Biochemist: The target is a DUF3885 domain-containing protein from Eubacteriales, possibly just one domain of it. The site is mostly loops and strands, rich in acidic residues with some aromatics among them.

Target sequence: MDLYMNSLINQYCNKTKKCVAFELLPGEWPYYDVDDIENEKLQLRQEYVDSCLKSAQTIWKRCNFSSELIVLYEDKYSCSHKKEKEFIEKCLESLKCLVFHFEWNDDEEKLNGTRYIWNTDRINSKRLFRKIILSDIRECTELDCAVYIIDNKTKNVFFLYDDRGVDVYSDNEDFIQRMKSYNDLCQF

Starting minibinder, 66 residues: METAEEKYKRNLEYIKKVDKFYLPRIDILEEAVEADPGSNELKKALQRAIRLYKKERGYWVKKLFQ

Predicted complex (target, then binder):
Amino acid sequence: MDLYMNSLINQYCNKTKKCVAFELLPGEWPYYDVDDIENEKLQLRQEYVDSCLKSAQTIWKRCNFSSELIVLYEDKYSCSHKKEKEFIEKCLESLKCLVFHFEWNDDEEKLNGTRYIWNTDRINSKRLFRKIILSDIRECTELDCAVYIIDNKTKNVFFLYDDRGVDVYSDNEDFIQRMKSYNDLCQF
Amino acid sequence: METAEEKYKRNLEYIKKVDKFYLPRIDILEEAVEADPGSNELKKALQRAIRLYKKERGYWVKKLFQ
Repeated sequence: MDLYMNSLINQYCNKTKKCVAFELLPGEWPYYDVDDIENEKLQLRQEYVDSCLKSAQTIWKRCNFSSELIVLYEDKYSCSHKKEKEFIEKCLESLKCLVFHFEWNDDEEKLNGTRYIWNTDRINSKRLFRKIILSDIRECTELDCAVYIIDNKTKNVFFLYDDRGVDVYSDNEDFIQRMKSYNDLCQF
Repeated sequence: METAEEKYKRNLEYIKKVDKFYLPRIDILEEAVEADPGSNELKKALQRAIRLYKKERGYWVKKLFQ
């Protein structure tokens, strides 16, 4: 079971799929222009977060995924808490979770990771994406691990990895060309 | 309206701000991990700080050439 599921997960996210890499808000500084390094904080602009979120949601809607969705949360350090899992489940309206454990090496040190997998027919994208965007640009750490959304019918993958971008993966050339054709979206 | 030279200088200032913020934090975390090498929470914090530093700095370095 675990070896089969690990192989299937690797198929969804492997590098042999073509990718369109979108840039959410090119060239914008996320913080107010405050030059107080002794404060040890950069004050985050709310309009930056809202604009990143708007771009991510636009890309998500245009991907036009089916209602047969897989959500994968990968915690490489198995340090995720009940709060992180519960947050994702609220965004997915409490569907059944499969949990898989795996070992990996970080410079000759064996570490234990955990993968959480949900099946769902819908995602509260505004809530989920906002948390992902915030988690990579400040002290908010509640989703400091990768979240992949997979369309189980097409095997297309949506990956909002931080505030800077979204990668979409597909083996379907028509899907790739359609996503590339959106002139109002910024690509890397 | 911002000129190409003004944009370049601004992006260099962003790189300096990123360095000033992250490098002291990374140094402190490296010392903490050395003092407690069994702590997965400290290792995660260090790796997160390095990842965020590389992400933010790398983004602005790339923008110098765009």

Structural biologist: Binder helix 1 lies along the target's W29, I37 and L42, while helix 2 runs past its Y77, D144, D162 and E23. Every structure and binding outcome here is computed, not measured.

Biochemist: I only have budget for mutants that improve binding. Does Y14->L/R48->Q qualify?

Structural biologist: It doesn't; predicted binding drops sharply. At the start, binder Y14 rests against target W29, while R48 forms a salt bridge with target D144 and hydrogen bonds to the backbone of S135 and R138. The mutant has no reliable placement. Glutamine lacks the charge for that bridge, but either replacement could be responsible.

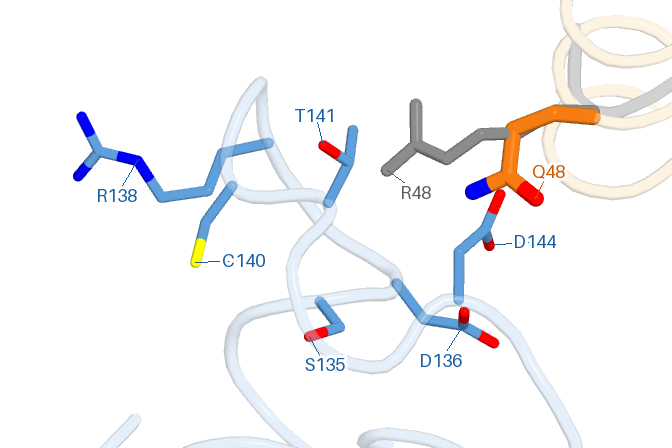
R48->Q overlaid on the earlier pose near target S135, R138 and D144, with the old side chain gray, the new one orange and target residues blue. In every panel, a dashed line is a polar contact in that particular model; some don't hold up in repeat predictions, and the text doesn't count them.

Biochemist: With R48->S alone, does binding go down?

Structural biologist: Yes, steeply, in the prediction, and again no convincing complex forms. Serine is short and neutral, so it presumably cannot bridge target D144 and the nearby backbone as arginine does.

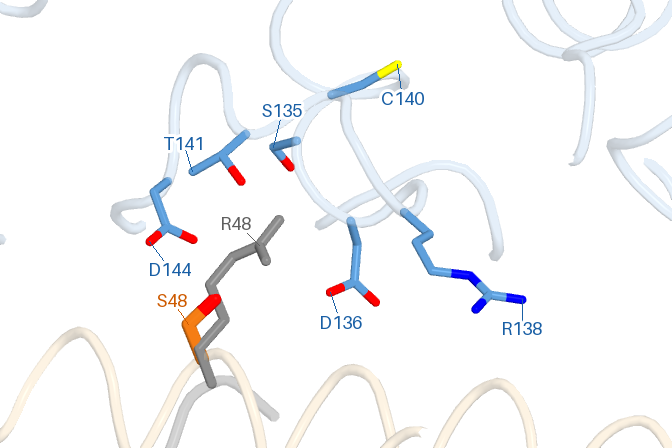
R48->S beside target S135, R138 and D144.

Biochemist: Would K20->H be a stronger or a weaker candidate?

Structural biologist: Neither; it is predicted to be equivalent. The binder's lysine leans on target I37, whereas histidine only grazes I37 and E38. That contact seems to contribute little, and the baseline remains the starting design.

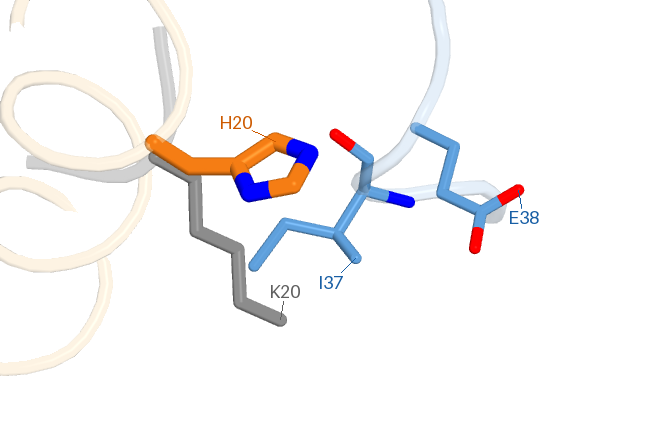
K20->H beside target I37 and E38.

Biochemist: In short, what is the expected effect of R48->K/Y59->F?

Structural biologist: It is expected to diminish binding greatly, leaving no dependable pose. Lysine keeps the charge but lacks arginine's broad, hydrogen-bonding head. Binder Y59 hydrogen bonds to target E23 and the G27 backbone and lies against R164, and phenylalanine lacks its hydroxyl. Both losses could matter.

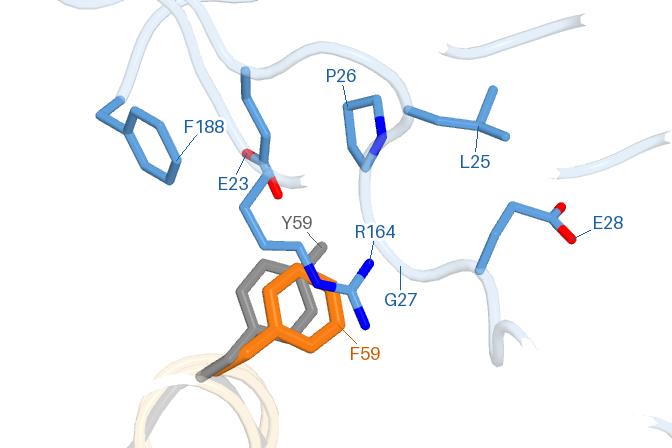
Y59->F overlaid on the earlier pose near target E23, G27 and R164.

Biochemist: What does Y14->F/Y59->F do to binding?

Structural biologist: It weakens predicted binding, and the binder docks differently. Its F14 still meets target W29, now with G27 and E28. Its F59 sits among target Y161, R164 and F188, without the hydrogen bonds to E23 and G27. Those bonds may help orient helix 2, though neither replacement is isolated.

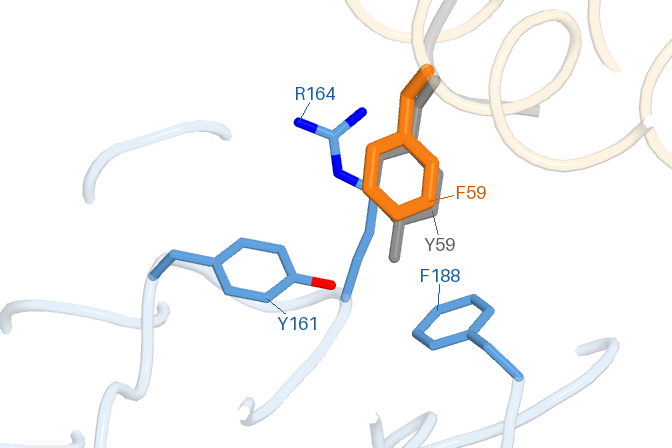
Y59->F near target Y161, R164 and F188, with the old binder superimposed on the new pose.

Biochemist: I'm thinking about F21->Y. Worth it?

Structural biologist: Probably, yes; a gain in binding is predicted. Tyrosine keeps phenylalanine's contacts with target K41 and L42 and adds I37, while binder R25 gains a hydrogen bond to the target's E38 backbone. A ring with a polar tip plausibly suits this partly greasy, partly charged loop. This becomes the baseline.

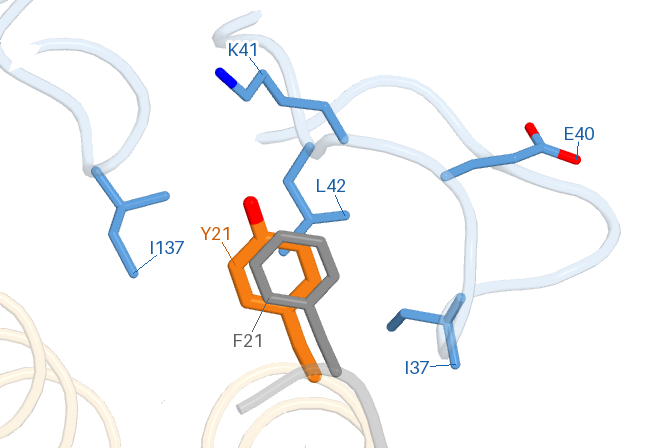
F21->Y among target I37, K41 and L42.

Biochemist: Does R25->L/K63->N qualify as an improvement?

Structural biologist: It doesn't; computed binding goes down. Binder R25 loses its hydrogen bonds to the target backbone at E38 and E40, and K63 its salt bridge with target E23. Neither new residue keeps a lasting contact, and helix 1 slides off target W29. Long, positive side chains probably suit these acidic surroundings better, but I can't divide the blame.

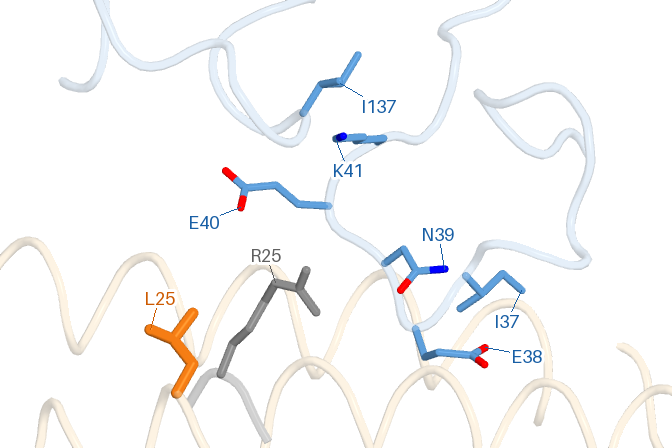
R25->L near target E38, N39 and E40.

Biochemist: After Y21->N/K43->Y, does binding go down?

Structural biologist: Yes, the predicted fall is large, and no trustworthy arrangement emerges. Asparagine removes the binder ring that covers target I37, K41 and L42. Tyrosine removes the charge of binder K43, which touches target Y77 and pairs with E109. Either could explain it.

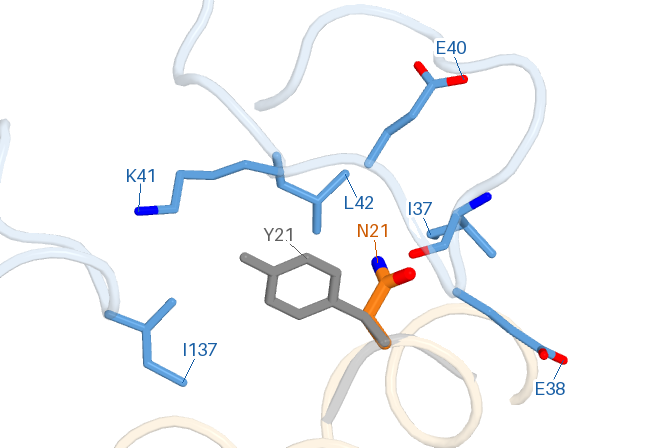
Y21->N overlaid on the earlier pose near target I37, K41 and L42.

Biochemist: Is E13->K a stronger or a weaker candidate?

Structural biologist: Neither; the prediction is about level. Binder E13 has no persistent contact, and lysine merely brushes target D35. Helix 1 leaves target W29, but binder Y14 finds target V34, and Y21 finds E40 and R138, which may compensate. The baseline still carries only F21->Y.

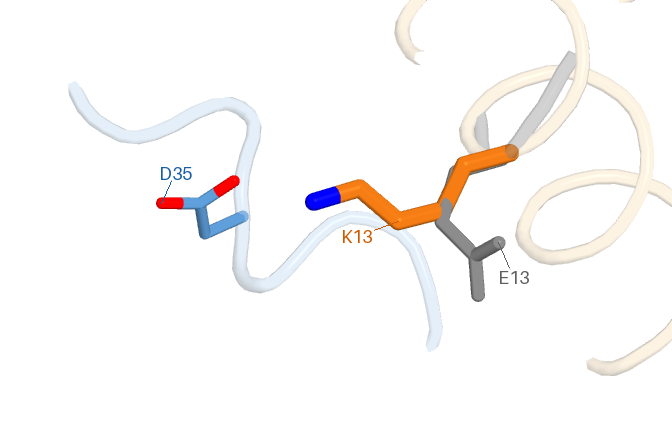
E13->K near target D35, with the old binder superimposed on the new pose.

Biochemist: What effect should I expect from W60->R?

Structural biologist: Diminished binding is expected. Binder W60 lies across target G27, E28 and W29. Arginine instead forms a salt bridge with target D33, and the binder moves, taking helix 1 off W29. Even on this acidic target, new charge pairs apparently don't repay the loss of a broad aromatic face.

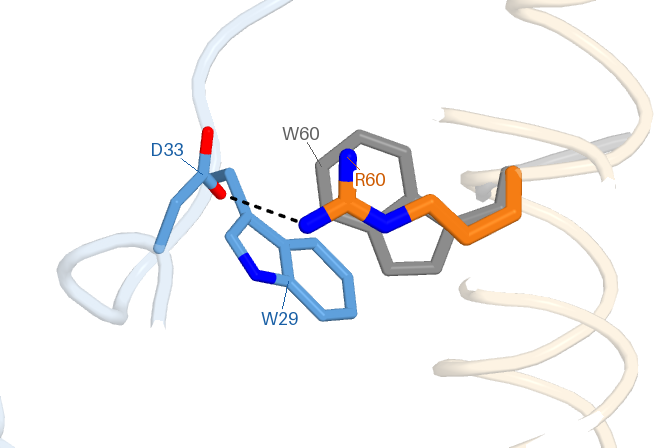
W60->R near target W29 and D33, with the old binder superimposed on the new pose.

Biochemist: What does K17->S/Q47->R do?

Structural biologist: It strengthens predicted binding. Binder S17 keeps lysine's contacts with target W29 and I37 and adds a hydrogen bond to R138. Binder R47 keeps glutamine's contact with target Y77, reaches L111 and forms salt bridges with D106 and E109, a natural fit for a long, positive side chain. The binder also settles differently, its Y21 leaving target I37 to lie against R138 and hydrogen bond to E139. Neither replacement can be credited alone, and both join the baseline.

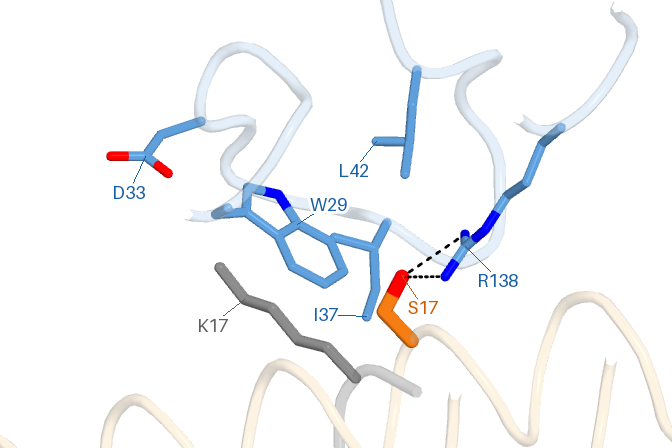
K17->S among target W29, I37 and R138.

Biochemist: Is W60->S worth making?

Structural biologist: Probably not; binding is predicted to fall. Serine hardly reaches target W29, where tryptophan covers G27 through W29. The binder repositions, gaining polar contacts with target D33, but its S17 loses W29 and R138. As with arginine, the missing ring is the likely cause.

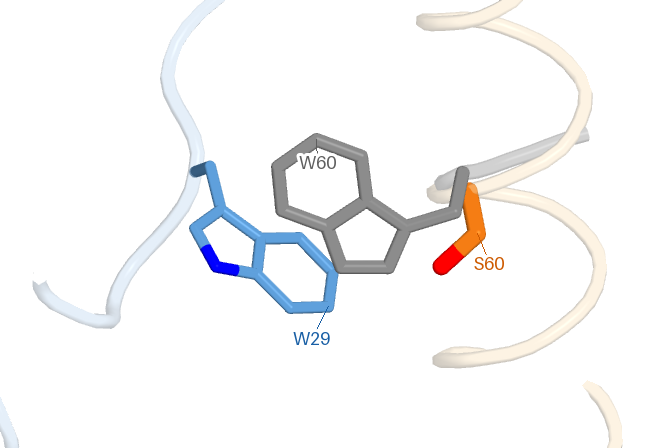
W60->S near target W29, with the old binder superimposed on the new pose.

Biochemist: Does E13->D/K20->Q earn a place in my budget?

Structural biologist: It doesn't; predicted binding is flat. Binder D13 sits against target I37, which glutamate only skims. Binder Q20 still touches target E38 but gives up lysine's salt bridge. Elsewhere, binder R47 loses its bridge to target D106, while K55 escapes a like-charge encounter with R164. These changes may be minor or may cancel, and the baseline stands.

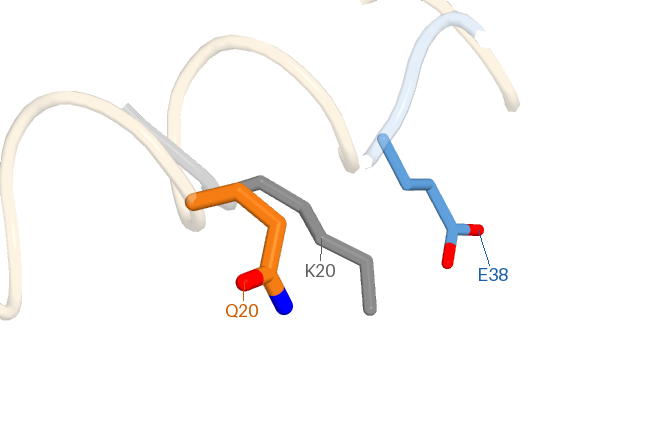
K20->Q beside target E38.

Biochemist: Does binding go down after Y21->S?

Structural biologist: Yes, it is predicted to drop a long way. Binder Y21 lies against target R138 and E139 and hydrogen bonds to E139; serine holds on to nothing. The binder moves, and its Y14 and S17 lose target W29. A hydroxyl without the ring's reach and bulk seems insufficient.

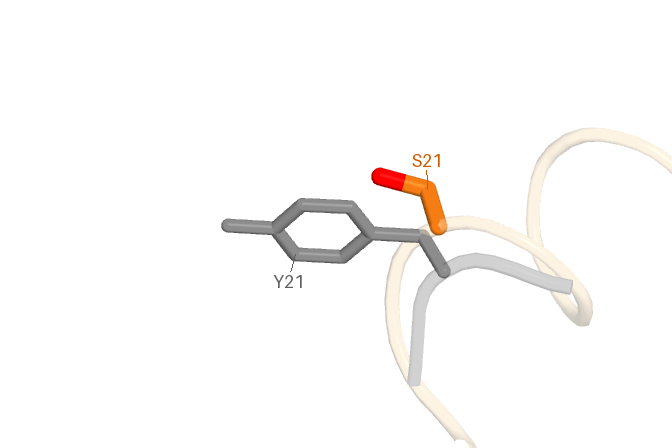
Y21->S with the old binder superimposed on the new pose, and no target residue near enough to draw.

Biochemist: Would R48->M be stronger or weaker?

Structural biologist: Weaker, the model suggests. Methionine fits against target T141 and D144, but loses arginine's salt bridge with D144 and its hydrogen bond to the S135 backbone. Length probably preserves some packing without replacing the polar interactions, so R48 stays.

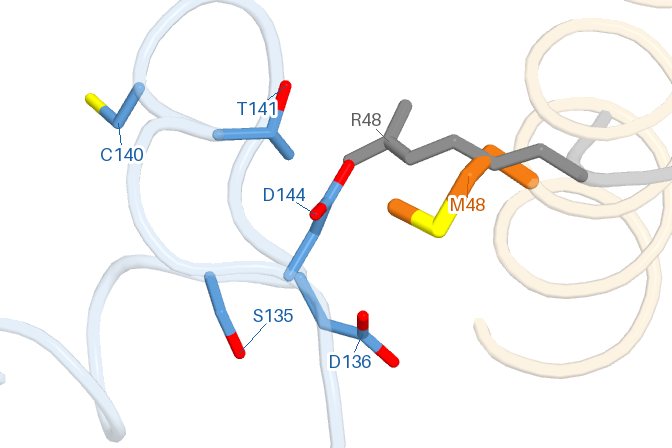
R48->M near target S135, T141 and D144.

Biochemist: Which design comes out best overall?

Structural biologist: The one carrying K17->S/F21->Y/Q47->R. It is predicted to bind far better than the start, with a confidently modelled interface.

Final sequence: METAEEKYKRNLEYIKSVDKYYLPRIDILEEAVEADPGSNELKKALRRAIRLYKKERGYWVKKLFQ

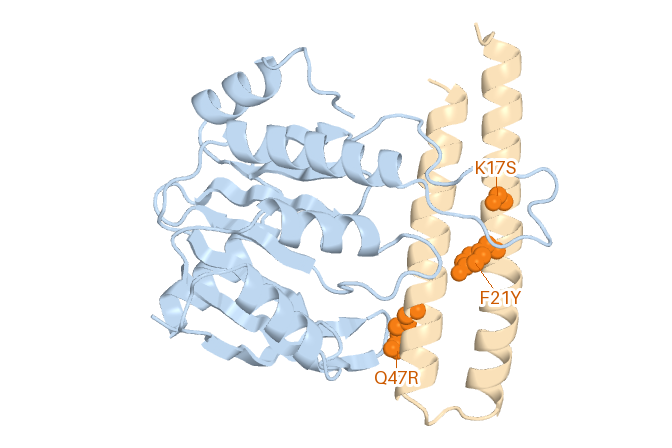
The whole final complex, with the target pale blue, the binder pale orange and the side chains that differ from the start as orange spheres.

Biochemist: So what does this target want from a binder?

Structural biologist: The predictions favor positive side chains along helix 2, with aromatic anchors on the target's loops. The clearest cases are the binder's arginine at 48, gripping target D144 and the S135 backbone, its tyrosine at 21, against R138 and E139, and its tryptophan at 60, across G27 to W29.

Support for other binder positions comes from paired replacements. It favors serine at 17, near target W29 and R138, together with arginine at 47, facing D106 and E109. It also suggests keeping Y59 and K63 by target E23, and R25 by E139. Binder R51 and K55 pair with target aspartates too, but are untested, while positions 13 and 20 tolerate the changes tried.

The predictions argue against shrinking the anchors at 21 and 60, neutralizing 48, or trading the tryptophan's ring for one more positive charge.